A tryptophan sits on one of the target's loops, right after a proline, offering a broad, flat ring for a binder to lean against. Nearby strands add a mix of greasy, polar and charged side chains. The target is a protease inhibitor I42 family protein from Bacteroidota, or possibly one domain of it, and the binder is a 114-residue nanobody.

Target sequence: MRLLIYTLLLLSCLGFSCSNKPAGKSWDSGISPSQTRVIRLTCQPSVEVNTNDSLILRFAERPGRGYNWILATPDTSLTCLKSAGEFRLETVDLDDPEQPVEFRFQAVDEGEEILIFRYLRPWELTKPAFDSCRIAVTIR

Starting nanobody: QVQLVESGGGLVQAGGSLRLSCAASGSISSFRFIGWYRQAPGKQRELVAAIDGRDRYIYADSVKGRFTLSRDNAKNTVYLQMNSLKPEDTAVYYCNVLIGRFYWGQGTQVTVSS

Predicted structure:
């Protein structure tokens, strides 16, 4: 039954992700809309960005216990945002330290995207994720 | 973007060996997890063997001592050496890699006859 939810989300992305009429508040990260901006945030319900903006999502994870944040949004549903990878510290304290991870995107076209992140152990894929984050991104 | 292609599956008699390969089209040097899963008809997909981002090896109890996971970083390829194969090992074997998101291969059939 989670398959139906994924199907509906994919259909929404295919039909509406790049529409030009997002409802939302204006956003910035301290640079003008006429220039490339870098917008940094954590999990929140929605964000509005401009075309050519960089969007950086920052999470905390405990990789020593096997927990990783992953991008669960399918690549085929990302048409307005282009993933630019993630950044993790390689030399972090041992003994289960909490470590930052950043997921980076470029806004390449106007529209709407849904980003879904899940926090889980890769070997426990049949269990519900320990945590999740859903962000509605409006690109102007 | 990473594309994964499995190979090396086939039909083998019980007690035999196979070596599965998983070739990645892009760099996997920053992986958090590389694994082999298998799925037999009517069963859930299960972990067989994996390497985490700290180079720790993980094996399912049912394959310990029989299967060996290895990788060749120069070729962007992960291997699963499967020895002492049993009919219970019959399944489609899938390679996956976690780099920000999961990437899955299409799978390769392994059939072990009695």
């Amino acid at each position: 039954m989670r398959l139906l939810i994924y199907t509906l989300l994919l259909l929404s992305c295919l039909g509406f992700s790049c529409s030009n009429k997002p409802a939302g508040k204006s956003w910035d990260s301290g640079i003008s809309p006429s220039q490339t901006r870098v917008i940094r945030l954590t999990c929140q319900p929605s964000v509005e960005v401009n075309t050519n903006d960089s969007l950086i999502l920052r999470f905390a994870e405990r990789p020593g216990r096997g927990y990783n944040w992953i991008l669960a949004t399918p690549d085929t549903s990302l048409t307005c945002l282009k993933s630019a990878g993630e950044f993790r510290l390689e030399t972090v304290d041992l003994d289960d330290p909490e470590q930052p991870v950043e997921f980076r995107f470029q806004a390449v076209d106007e529209g709407e995207e849904i980003l879904i992140f899940r926090y889980l152990r890769p070997w426990e894929l049949t269990k519900p994720a320990f945590d999740s984050c859903r962000i509605a991104v409006t690109i102007r | 973007q990473v594309q994964l292609v499995e190979s090396g599956g086939g039909l083998v008699q019980a007690g035999g060996s196979l070596r599965l390969s998983c070739a990645a089209s892009g760099s996997i040097s920053s992986f958090r997890f590389i694994g082999w899963y298998r799925q037999a008809p009517g069963k859930q997909r299960e972990l067989v063997a994996a390497i985490d981002g700290r180079d720790r090896y993980i094996y399912a109890d049912s394959v310990k001592g029989r299967f060996t996971l290895s990788r060749d970083n120069a070729k962007n390829t992960v291997y699963l050496q499967m020895n002492s194969l049993k009919p219970e090992d019959t399944a489609v074997y899938y390679c996956n890699v976690l780099i920000g998101r999961f990437y899955w291969g299409q799978g390769t059939q392994v059939t072990v006859s009695s």

Every structure and outcome here is computed, and none is measured at the bench. Residues are numbered sequentially along each chain, without an antibody numbering scheme. At each step, a script makes substitutions in the template, the best design so far.

## Step 1: Lysine at 98

L98K changes a leucine in the binder's CDR3 that nestles against the target's Asn68, Ile70 and Pro122. Once the L98K variant is adopted, the binder is predicted to bind more loosely, so the template stays.

The variant has no reliable placement on the target. Plausibly, a charged amine is hard to accommodate beside the nonpolar isoleucine and proline.

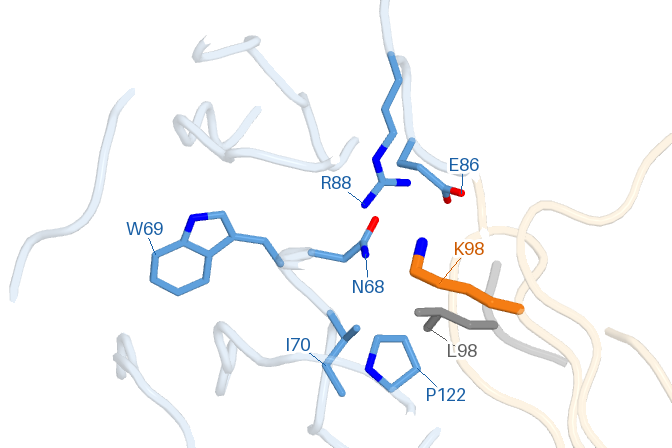
L98K laid onto the template's pose near target Asn68, Ile70 and Pro122, with the old side chain gray, the new one orange and target residues blue. Dashes in these pictures mark polar contacts in a single prediction; the text follows the consensus of the predictions, so the two can differ.

## Step 2: Positions 33, 101 and 103

F33E+R101W+Y103H spans CDR1 and CDR3. The binder's Phe33 rests on target Pro122 and Trp123, and its Tyr103 grazes target Asp75. Its Arg101 forms a salt bridge with that aspartate, hydrogen-bonds to the backbone of target Thr73 and lies along target Leu71 and Pro74.

When these are introduced into the template, predicted binding is weakened, and they are dropped. No dependable pose emerges. Losing either the ring contact or the salt bridge could be responsible.

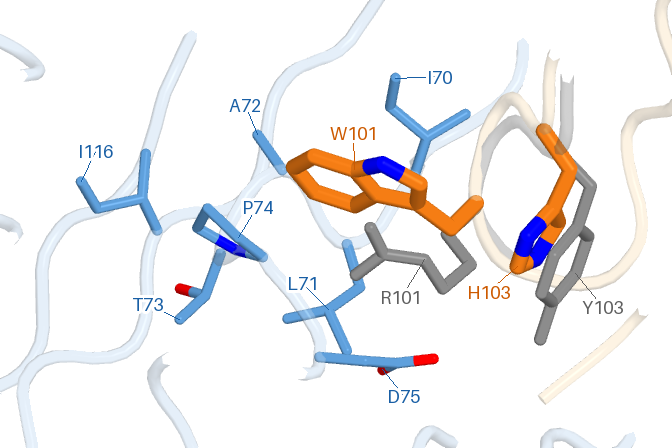
R101W and Y103H laid onto the template's pose near target Leu71, Thr73, Pro74 and Asp75.

## Step 3: Asparagine at 33

F33N changes only the binder phenylalanine that covers target Pro122 and Trp123. The likely effect is that binding gets weaker, and the template keeps Phe33.

The variant's position is again uncertain. A small polar amide is probably a poor replacement for an aromatic face against these two rings.

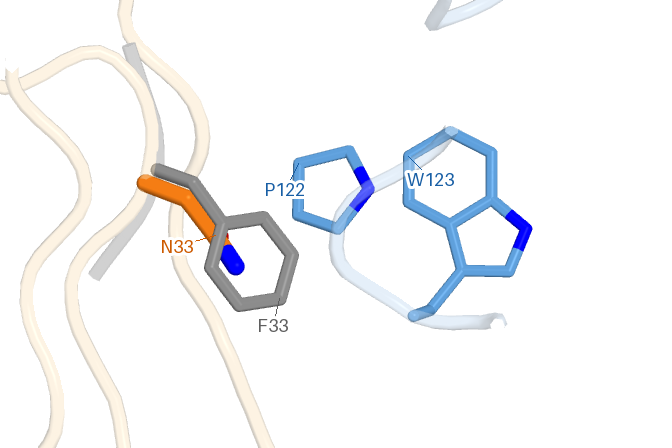
F33N laid onto the template's pose beside target Pro122 and Trp123.

## Step 4: Positions 54, 56 and 99

R54G+R56I+I99H replaces two CDR2 arginines that brush target Gly64 and a CDR3 isoleucine that skims target Glu86. For this trio, the model expects binding to hold, so the template is unchanged.

The binder's Gly54 and Ile56 make no lasting contact, and its His99 still only skims the glutamate. Its Leu47 and Asp52 now meet target Trp123. The replaced side chains seem to have contributed little.

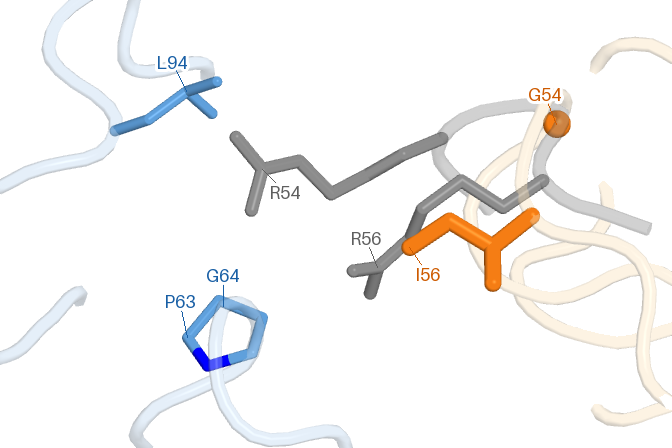
R54G and R56I near target Pro63, Gly64 and Leu94.

## Step 5: Positions 98 and 99

L98D+I99V alters the binder leucine lying against target Asn68, Ile70 and Pro122, plus the isoleucine at the edge of target Glu86. This form of the binder is predicted to grip the target less tightly and is set aside.

The model cannot place it with confidence. Aspartate is the likelier culprit, since isoleucine to valine is a mild change and lysine at 98 also fares poorly.

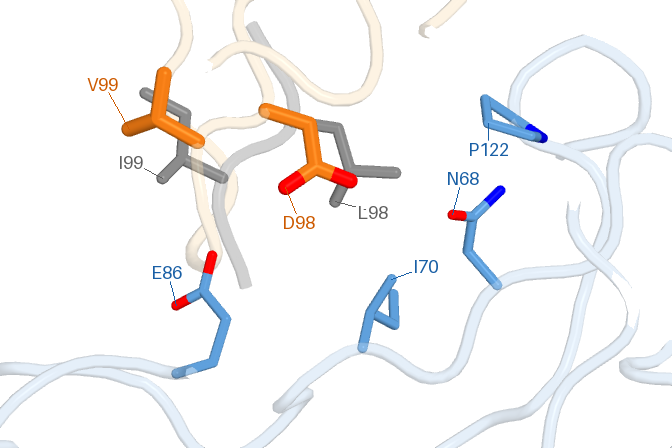
L98D and I99V laid onto the template's pose near target Asn68, Ile70, Glu86 and Pro122.

## Step 6: Lysine at 99

I99K again replaces the binder isoleucine that just reaches target Glu86. Predicted affinity following I99K turns out much higher, and this variant becomes the template.

The binder's Lys99 lies against the glutamate and forms a salt bridge with it, while framework Leu47 gains contact with target Trp123. A long, positive side chain probably exploits an acid that isoleucine cannot pair with and that histidine only grazes.

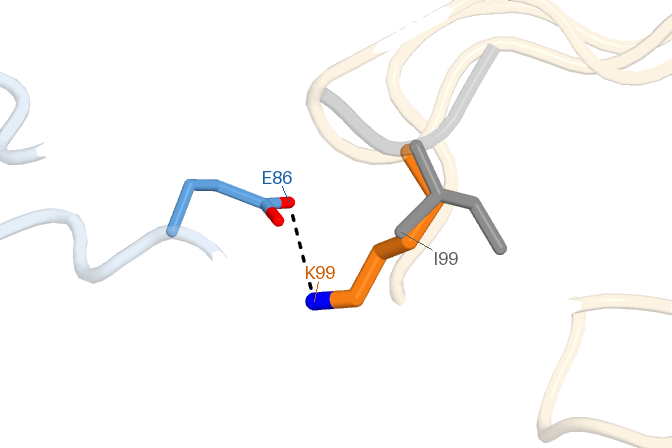
I99K beside target Glu86.

## Step 7: Positions 52 and 100

D52Y+G100F installs two aromatic rings. The binder's Asp52, in CDR2, touches target Trp123. Its Gly100, in CDR3, uses its backbone to hydrogen-bond with target Glu86 and the backbone of target Leu71.

Once this variant is adopted, the binder is predicted to bind more tightly, and both substitutions join the template.

Tyr52 fits among the target's Pro63, Gly66, Val92, Pro122 and Trp123, hydrogen-bonding to Asn68 and the Pro63 backbone. Phe100 keeps the backbone bond to target Leu71 and covers target Glu86, Arg88 and Phe103. The binder's Arg32 also gains contacts with target Val92 and the Leu89 backbone, while its Arg54 leaves target Gly64. The binder's Lys99 loses its salt bridge but bonds through its backbone to target Arg88. The added buried surface probably outweighs the losses, though neither ring can be credited alone.

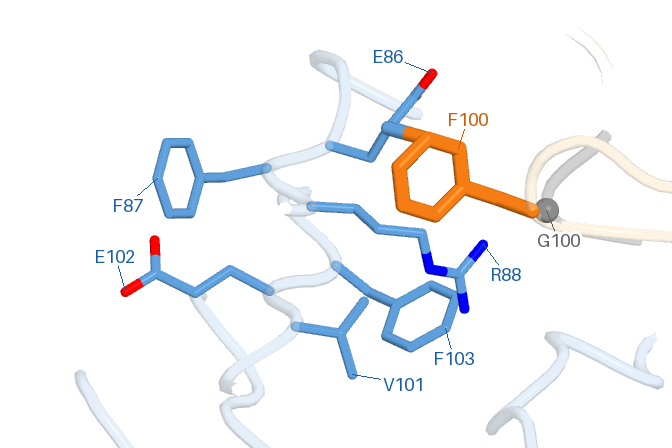
G100F among target Glu86, Phe87, Arg88, Val101 and Phe103.

## Step 8: Three substitutions in CDR2

Y52H+R56H+I58L changes the binder tyrosine bonded to target Pro63 and Asn68, along with Arg56 and Ile58, which both now touch target Trp123. When these enter the template, modelled binding is weakened, so they are not kept.

His52 retains the bond to target Asn68 but loses the Pro63 backbone bond and the Val92 contact. Leu58 still meets the tryptophan, while His56 hardly does. The binder's Phe100 picks up contacts, but its Arg32 loses its links to target Glu61 and Asn68, and its Tyr37 slips off the tryptophan. Histidine may be too short to hold this network together.

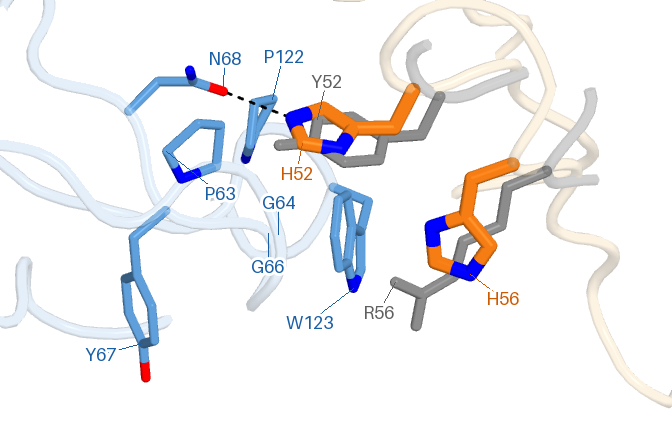
Y52H and R56H near target Pro63, Gly66, Asn68 and Trp123.

## Step 9: Arginines 32 and 54

R32G+R54L removes two binder arginines. Arg32, in CDR1, forms a salt bridge with target Glu61, hydrogen-bonds to target Asn68 and the Leu89 backbone, and leans on target Val92 and the like-charged Arg88. Arg54 has no stable partner.

The likely effect is that binding gets weaker, and the template stands. Neither replacement holds a contact with the target. Arg32 has far more to lose, so its removal is the probable cause.

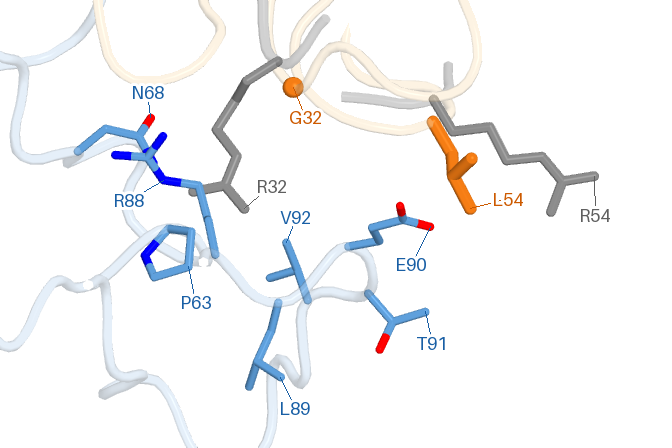
R32G and R54L near target Pro63, Asn68, Arg88, Leu89 and Val92.

## Step 10: Leucine at 102

F102L shrinks a CDR3 side chain that sits on the target's Ile70, Leu120, Pro122 and Leu125. For F102L, the model expects binding to hold, and the template is retained.

Leucine keeps only the target's Ile70 and Leu125. A smaller hydrophobic group appears sufficient for this patch.

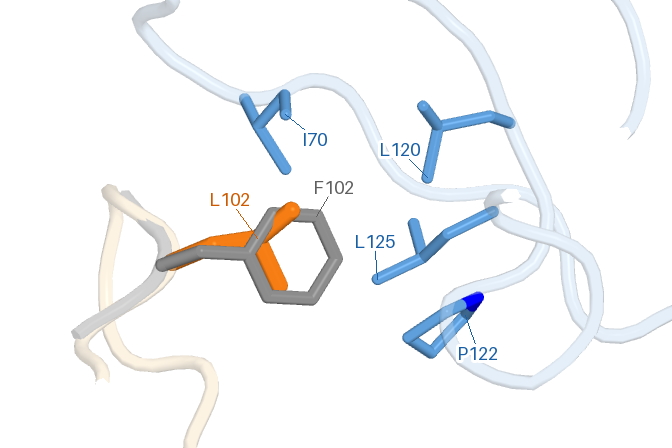
F102L against target Ile70, Leu120, Pro122 and Leu125.

## Step 11: Asparagine at 53

G53N adds a side chain where the binder's CDR2 glances off target Val92. The G53N form is predicted to grip the target just as tightly, so the template keeps its glycine.

Asn53 makes fuller contact with the valine. There seems to be room for it, but a polar amide presumably gains little from a nonpolar neighbor.

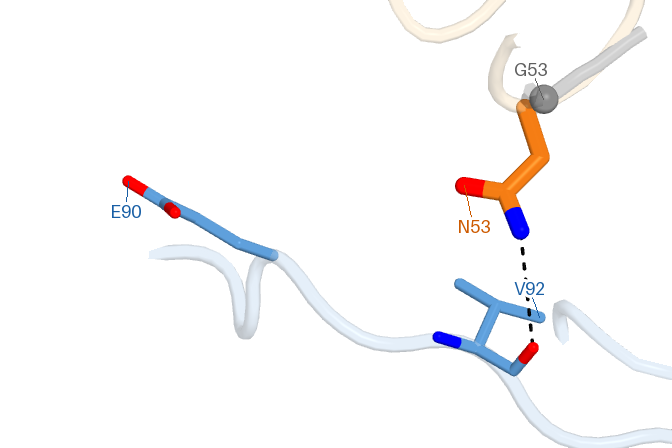
G53N near target Glu90 and Val92.

## Step 12: Tryptophan at 98

L98W enlarges the binder leucine set against target Asn68, Ile70 and Pro122. Predicted affinity turns out much lower, and the substitution is discarded.

Trp98 still touches target Asn68 and Ile70, but trades Pro122 for Arg88. The ring is probably too bulky for the leucine's space. Together with the lysine and aspartate variants, this suggests a site that tolerates neither bulk nor charge.

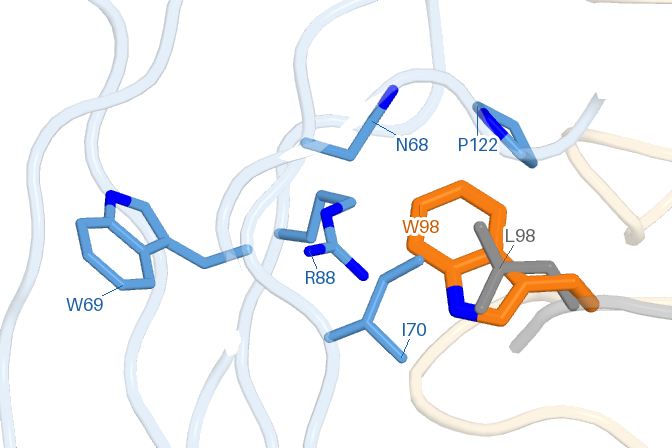
L98W among target Asn68, Ile70, Arg88 and Pro122.

## Step 13: Positions 54, 100 and 101

R54G+F100L+R101I changes the binder's unpartnered Arg54, its Phe100 over target Glu86, Arg88 and Phe103, and its Arg101, which engages target Leu71, Thr73 and Asp75. Once this variant is adopted, the binder is expected to bind more loosely, so it goes no further.

Gly54 makes no lasting contact. Leu100 preserves the backbone bond to target Leu71 but no longer reaches target Arg88. Ile101 touches only target Leu71, giving up the salt bridge and hydrogen bond. Those polar losses are a plausible cause, although the smaller residue at 100 may contribute.

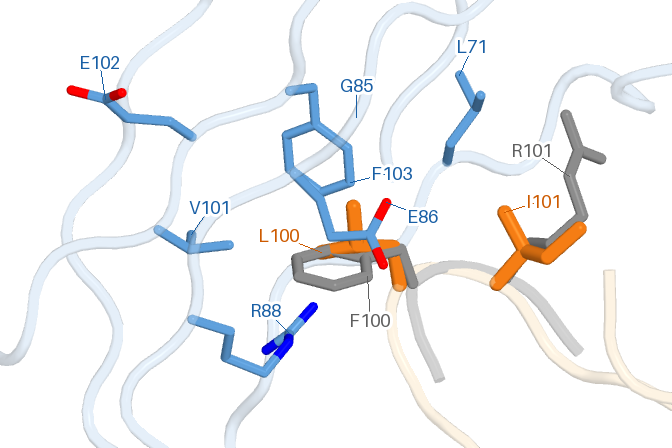
F100L and R101I near target Leu71, Glu86, Arg88 and Phe103.

## Step 14: Positions 33, 52 and 102

F33P+Y52F+F102H alters three binder rings around target Pro122. Phe33 also touches target Trp123, Tyr52 bonds to target Pro63 and Asn68, and Phe102 covers the target's Ile70, Leu120 and Leu125. When these are introduced, predicted binding is weakened, and the template stays.

The binder shifts on the target. Pro33 touches target Asn68 and Pro122 but leaves the tryptophan. Phe52, lacking a hydroxyl, loses its hydrogen bonds and meets only target Gly66 and Trp123. His102 bonds to the backbone of target Pro122 but abandons the greasy residues nearby. The binder's Arg32 loses several partners too. With so much movement, no single substitution can be blamed.

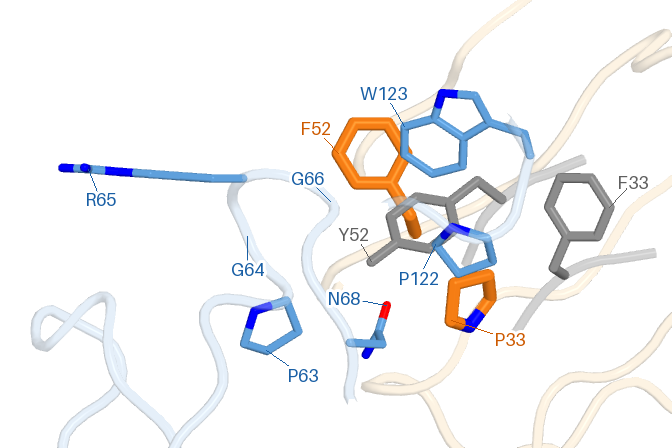
Y52F and F33P near target Pro63, Gly66, Asn68, Pro122 and Trp123.

## Step 15: Positions 53, 98 and 102

G53N+L98T+F102L changes the binder glycine beside target Val92, the leucine on target Asn68, Ile70 and Pro122, and the phenylalanine on the adjoining hydrophobic patch. The likely effect is that binding gets stronger, and all three enter the template.

Asn53 meets target Val92, Thr98 touches only target Pro122, and Leu102 rests on target Ile70 and Leu125. G53N and F102L are each neutral alone, which points to Thr98 or to the combination, but L98T is never tested by itself. The contacts do not explain the gain. A small, uncharged threonine may simply fit a tight space more easily.

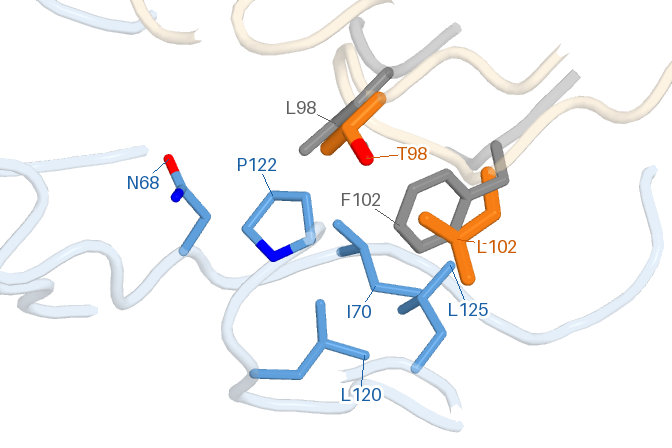
F102L and L98T near target Asn68, Ile70, Leu120, Pro122 and Leu125.

## Step 16: Tyrosine at 96

N96Y replaces a CDR3 asparagine that lightly touches target Pro122 and Leu125. For N96Y, the model expects binding to fall, so Asn96 stays.

Tyr96 presses against both target residues, but the binder's Leu102 loses its contact with target Leu125. The ring may be crowding out an existing interaction.

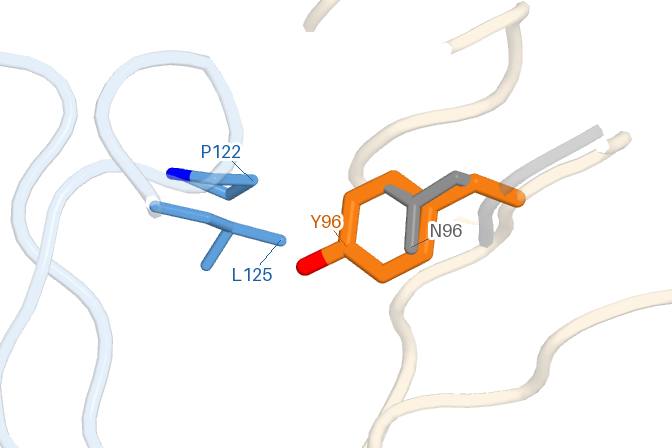
N96Y beside target Pro122 and Leu125.

## What this target wants

The best design overall comes from step 15 and carries D52Y+G53N+L98T+I99K+G100F+F102L. It is predicted to bind far better than the starting nanobody, with a confidently modelled interface.

Final nanobody: QVQLVESGGGLVQAGGSLRLSCAASGSISSFRFIGWYRQAPGKQRELVAAIYNRDRYIYADSVKGRFTLSRDNAKNTVYLQMNSLKPEDTAVYYCNVTKFRLYWGQGTQVTVSS

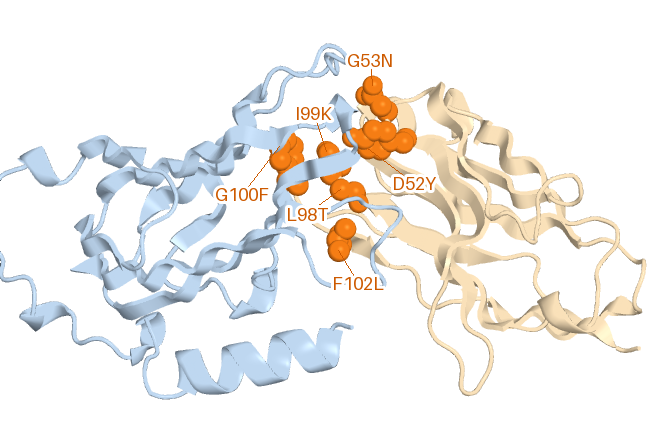
The final complex, with the target pale blue, the binder pale orange and the side chains that differ from the start as orange spheres.

The predictions favor surrounding the target's Pro122, Trp123 and Leu125 with aromatic and hydrophobic side chains. The binder's Phe33, Tyr37, Leu47, Tyr52, Ile58 and Trp104 share this job, and either leucine or phenylalanine serves at 102. Tyrosine seems especially suited to 52, where it also hydrogen-bonds to target Asn68 and the Pro63 backbone.

They also favor arginines at binder positions 32 and 101, paired with target Glu61 and Asp75. Lysine at 99 gives the largest predicted gain of any single substitution, although its salt bridge to target Glu86 does not persist. At 100, the favored design combines a backbone bond to target Leu71 with a phenylalanine spread over the target's Glu86, Arg88 and Phe103. Binder positions 54 and 56 appear to matter less.

The predictions argue against charge or bulk at binder position 98, where leucine or threonine fits, against polar replacements for Phe33, and against a large ring at 96. Every variant that removes Arg32 or Arg101 also fares worse, though always alongside other substitutions.